Designing a minibinder against the ATP synthase delta subunit

The target, F0F1 ATP synthase subunit delta from Oceanobacillus, or possibly one domain of it: MSNVVVAKRYADALFSLAAEQQKLEQFVADFKIVQPVFQNDKKLAKFLTHPKIDNAKKKQLVIEAFQGIDQTILNTLQLLVDRHRTTIIPTIIDEFISLVNDAKGVADATVYSTRKLSDEEKNHLERSFAVRLGKSAVQLNNIVDPSVLGGMKIRVGNTIYDGTVKGKLDRISRSIVSANK

The starting binder, 94 residues long: MSKKEKKEKAIKKIKKELKRLKKKEKKYLKEAKKNGGEEDIEAKAEKDYKKLFKMLNKFGKDGVLDKATLLDLRNKIADQKMEFYLELIKIEEQ

The site is mostly helical, with nonpolar target residues such as V37, F47, L61 and F66 among charged ones such as D30, K43, K52 and E64. The binder faces it with its third helix and part of its second. All structures and binding changes here are computational predictions, not observations. Each round alters the best design so far, called the parent.

What happens with R to M at position 74 and E to L at position 93? The arginine hydrogen-bonds to the target's E64 backbone and touches A65 and Q67; the glutamate rests against the target's K52.

Result: The modelled interface deteriorates sharply. No reliable binding arrangement emerges, so the contacts cannot explain why. The parent stays.

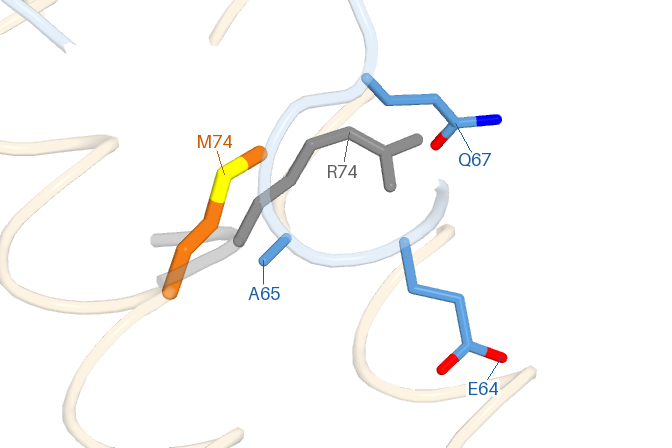
R to M at position 74 near target E64, A65 and Q67, with the old side chain gray, the new one orange and target residues blue. The close-ups each come from a single predicted structure, whose polar contacts are dashed; the discussion ignores those that don't recur across predictions.

How about F to L at position 53 and D to S at position 79? The phenylalanine leans on the target's E64, and the aspartate sits near the target's similarly charged D41.

Result: The modelled interface holds level, and neither change is kept. Leucine still meets E64, while serine only grazes D41. Any relief from repulsion may be offset by the loss of binder R74's hydrogen bond.

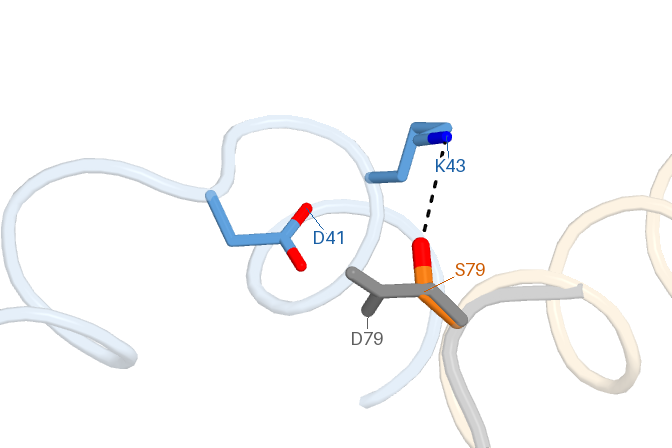
D to S at position 79, with target D41 and K43.

What follows from N to L at position 75 and E to D at position 93? The asparagine brushes the target's V37, A65 and F66; the glutamate touches its K52.

Result: The modelled interface improves, and this becomes the parent. Leucine settles against V37 and F66, plausibly covering nonpolar surface better, and aspartate forms a salt bridge with K52. Either could be responsible. Elsewhere, binder N57 gains a hydrogen bond to target Q67, while binder L71 leaves target F66 and I69.

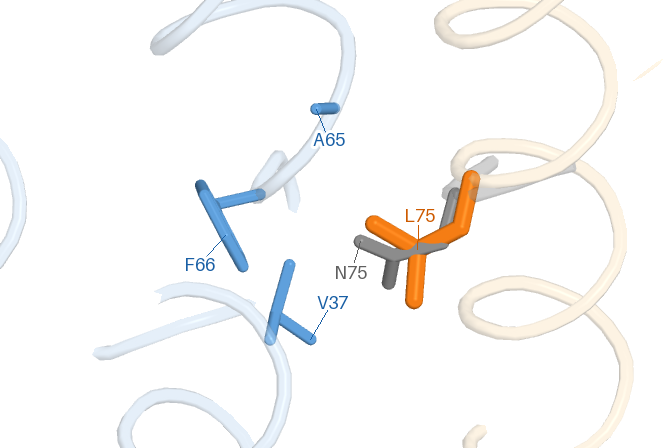
N to L at position 75, with target V37, A65 and F66.

Now, what of T to A at position 69 and D to N at position 93? The threonine has no consistent target contact; the aspartate pairs with the target's K52.

Result: A large deterioration of the modelled interface leaves the parent in place. Asparagine still touches K52 but has no charge for a salt bridge. That is the likelier cause, though the alanine, also out of contact, could affect the binder itself.

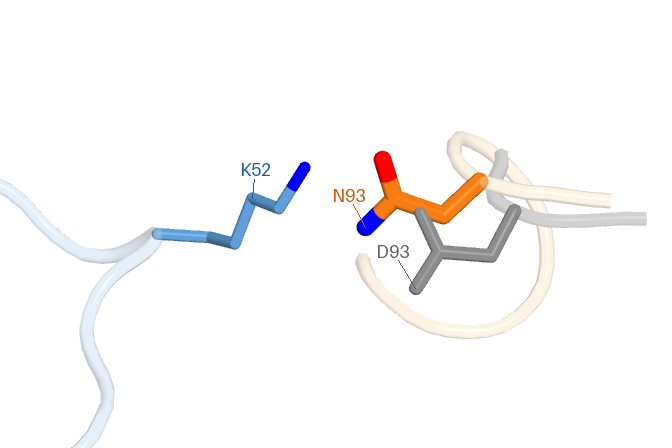
D to N at position 93, with target K52.

Suppose we make E to D at position 42 and D to E at position 79? These acids form salt bridges with the target's K57 and K43 respectively, the latter near its D41.

Result: The modelled interface is essentially unchanged, so the parent remains. Both bridges survive, suggesting some freedom in side-chain length.

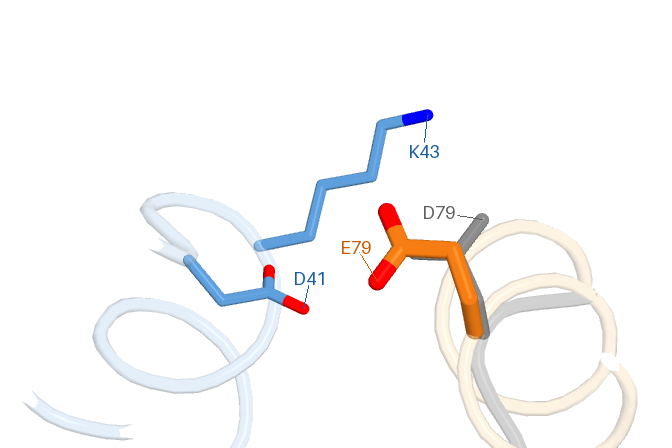
D to E at position 79, with target D41 and K43.

What about E to H at position 46 and L to N at position 71? The glutamate hydrogen-bonds to the target's Q60, close to its acidic E64; the leucine touches its I33.

Result: Little changes in the modelled interface, and the parent stands. Histidine rests against Q60, asparagine skims target I33 and G68, and binder R74 loses a hydrogen bond to the target's Q67 backbone. These contacts may be dispensable, or reduced repulsion may compensate.

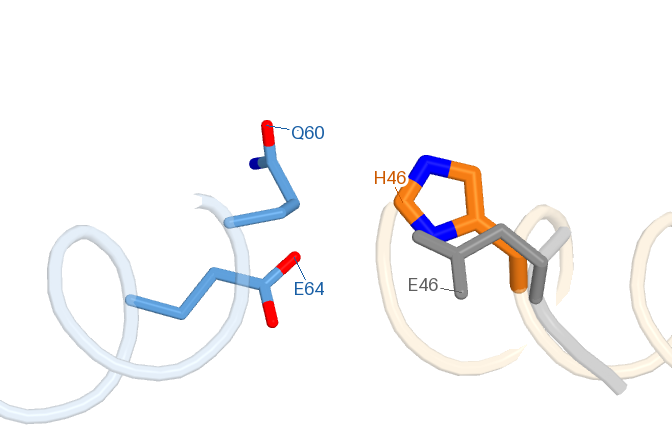
E to H at position 46, with target Q60 and E64.

Where do F to H at position 53 and M to Y at position 82 take us? The phenylalanine touches the target's E64, and the methionine nestles among its K43, L44, F47 and L61.

Result: The modelled interface deteriorates greatly, and both are discarded. Histidine retains E64, but tyrosine keeps only F47, and binder D79 loses its bridge to K43. A rigid ring probably fits this space less well than flexible methionine.

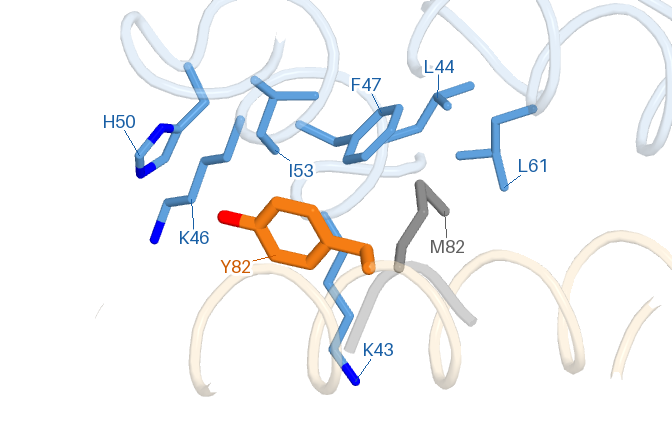
M to Y at position 82, with target K43, L44, F47, L61 and their neighbours.

What comes of D to A at position 79 and K to I at position 81? The aspartate bridges to the target's K43; the lysine lies along its L61 and bridges to its E64.

Result: We keep the parent, as the modelled interface deteriorates steeply. Alanine has no lasting contact, and isoleucine retains only L61. Lost charge pairing is a likely reason. Serine at 79 was tolerated, albeit in an earlier parent, which casts more suspicion on position 81.

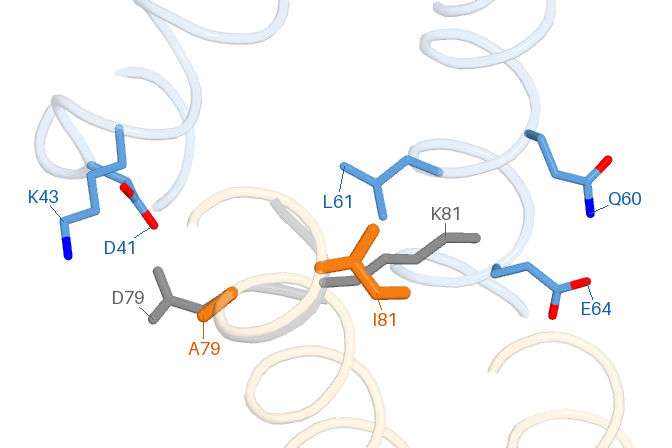
K to I at position 81 and D to A at position 79, with target K43, L61 and E64.

How does the design respond to E to N at position 42 and R to L at position 74? The glutamate pairs with the target's K57; the arginine touches its A65 and Q67, hydrogen-bonding to the Q67 backbone.

Result: The modelled interface deteriorates, and neither change is adopted. Asparagine loses K57, leucine keeps its neighbours without the hydrogen bond, and binder D79's salt bridge disappears. These polar losses may add up.

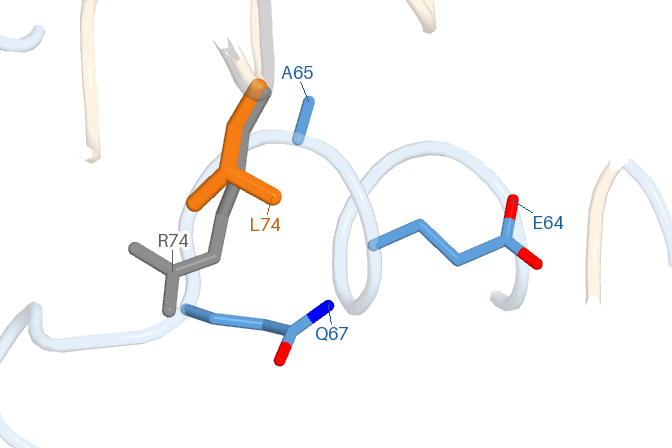
R to L at position 74, with target E64, A65 and Q67.

What should we expect from L to I at position 71 and L to N at position 75? The first leucine touches the target's I33, the second its V37 and F66.

Result: There is a marked deterioration of the modelled interface; the parent stays. Isoleucine keeps I33, but asparagine again makes only glancing contact. This supports a nonpolar residue at 75, although isoleucine's branching near the backbone could also strain the helix.

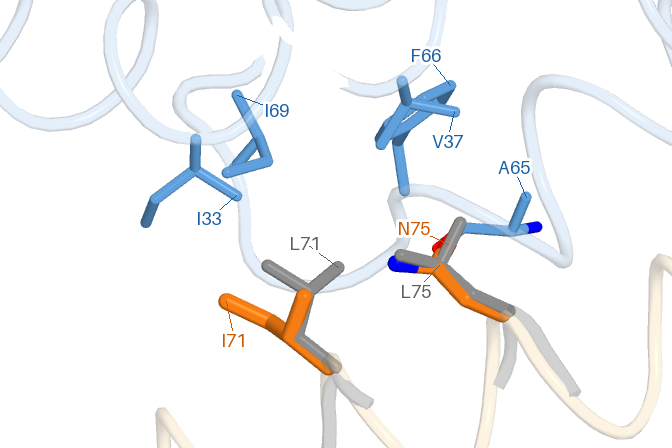
L to N at position 75 and L to I at position 71, with target I33, V37 and F66.

And L to M at position 71 with Y to A at position 85? The leucine meets the target's I33, and the tyrosine its F47.

Result: The modelled interface neither improves nor deteriorates appreciably, so the parent continues. Methionine additionally reaches target F66 and I69, and alanine still touches F47. Perhaps the ring is unnecessary, or a gain balances a loss.

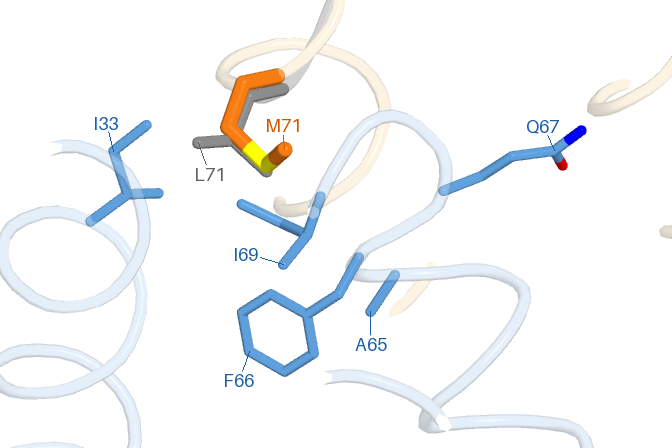
L to M at position 71, with target I33, F66 and I69.

What do L to V at position 71 and K to E at position 81 do? The leucine contacts the target's I33; the lysine touches its L61 and pairs with its E64.

Result: The modelled interface deteriorates severely, and both are dropped. Valine keeps I33, but glutamate puts negative charge beside E64, and binder E42 loses its bridge to target K57. Repulsion is a plausible cause, though valine, like isoleucine, may suit the helix poorly.

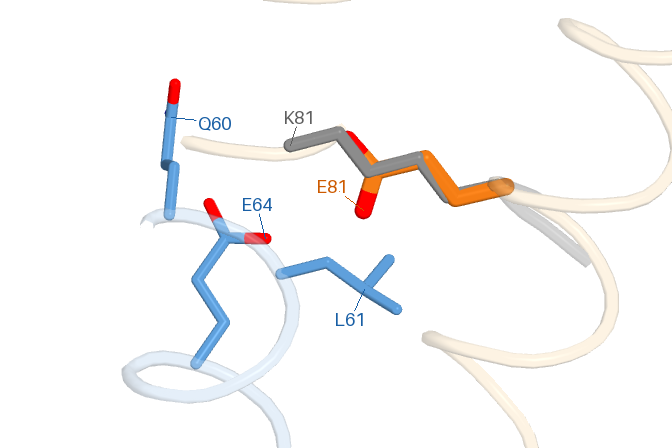
K to E at position 81, with target Q60, L61 and E64.

What if we combine F to L at position 53 with K to R at position 67? The phenylalanine touches the target's E64, and the lysine bridges to its D30.

Result: Here the modelled interface improves, giving a new parent. Leucine retains E64; arginine keeps the bridge and adds a hydrogen bond to the target's G68 backbone. Its broad charged tip may explain the gain, since this leucine appeared earlier without benefit, though neither change is tested alone.

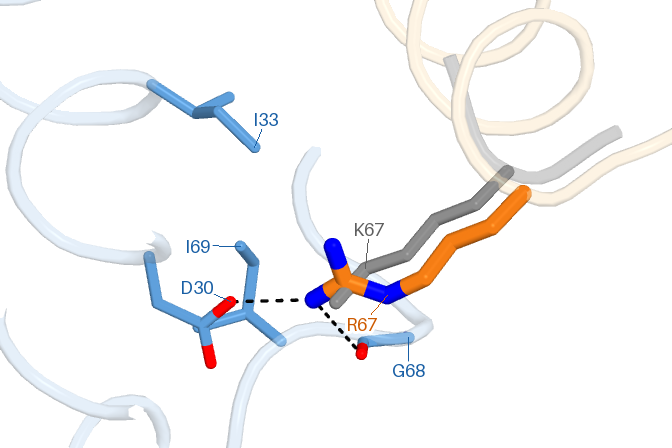
K to R at position 67, with target D30 and G68.

How do A to E at position 78 and E to Y at position 83 fare? The alanine sits against the target's L61 and A65; the glutamate pairs with its K43.

Result: The modelled interface deteriorates heavily, and the parent is retained. The new glutamate leaves L61 and presses on the target's acidic E64, while tyrosine hardly reaches K43. Binder R67 also loses its hydrogen bond. Crowding, repulsion and the missing salt bridge could all contribute.

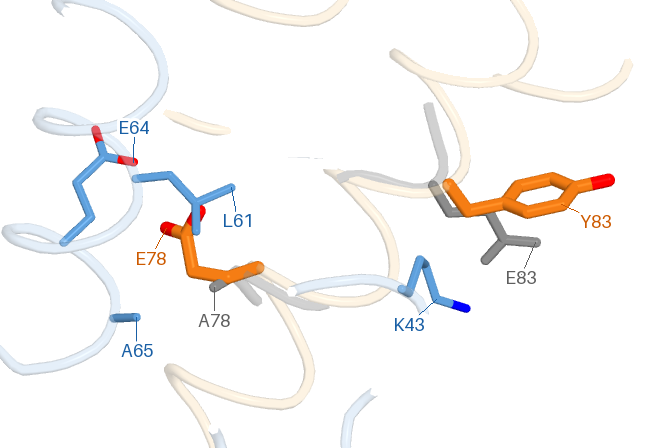
A to E at position 78 and E to Y at position 83, with target K43, L61, E64 and A65.

What happens with L to E at position 75 and A to F at position 78? The leucine covers the target's V37 and F66, the alanine its L61 and A65.

Result: With no dependable binding arrangement predicted, the modelled interface deteriorates drastically, and the parent stays. There are no contacts to interpret, but charge on a nonpolar patch and a ring in a tight space are both plausible problems.

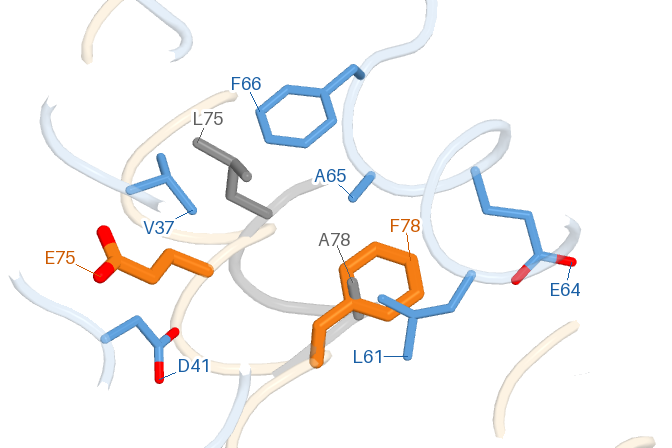
L to E at position 75 and A to F at position 78, with target V37, L61, A65 and F66.

The best design comes from the thirteenth round and carries L53, R67, L75 and D93. Its interface is confidently predicted and greatly improved over the start.

Its sequence: MSKKEKKEKAIKKIKKELKRLKKKEKKYLKEAKKNGGEEDIEAKAEKDYKKLLKMLNKFGKDGVLDRATLLDLRLKIADQKMEFYLELIKIEDQ

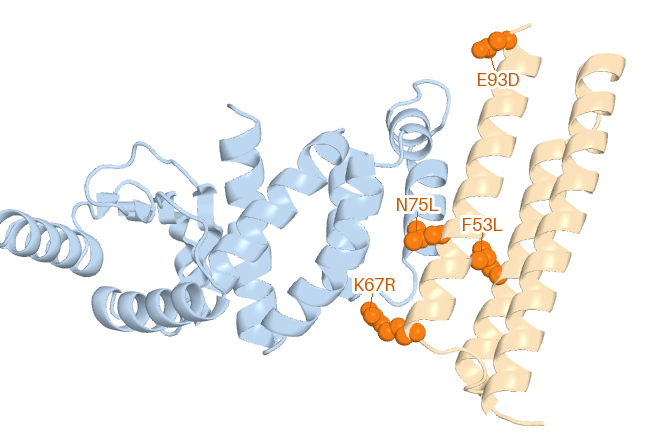
The final complex, with the target pale blue, the binder pale orange and side chains differing from the start as orange spheres.

So what does this target want? Remembering that changes came in pairs, the predictions favor a nonpolar core on the binder's third helix: leucine at 75 against target V37 and F66, small alanine at 78 against L61 and A65, and flexible methionine at 82 among L44, F47 and L61. Around it they favor arginine at 67 for target D30 and G68, arginine at 74 near Q67, lysine at 81 for E64, and acids at 42, 79 and 83, and 93 for K57, K43 and K52 respectively. Binder positions 46 and 85 seem more forgiving. The predictions argue against polar residues at 75, bulk at 78, a ring at 82, new acids beside target E64, removing the charge at 81 or 93, and possibly valine or isoleucine at 71.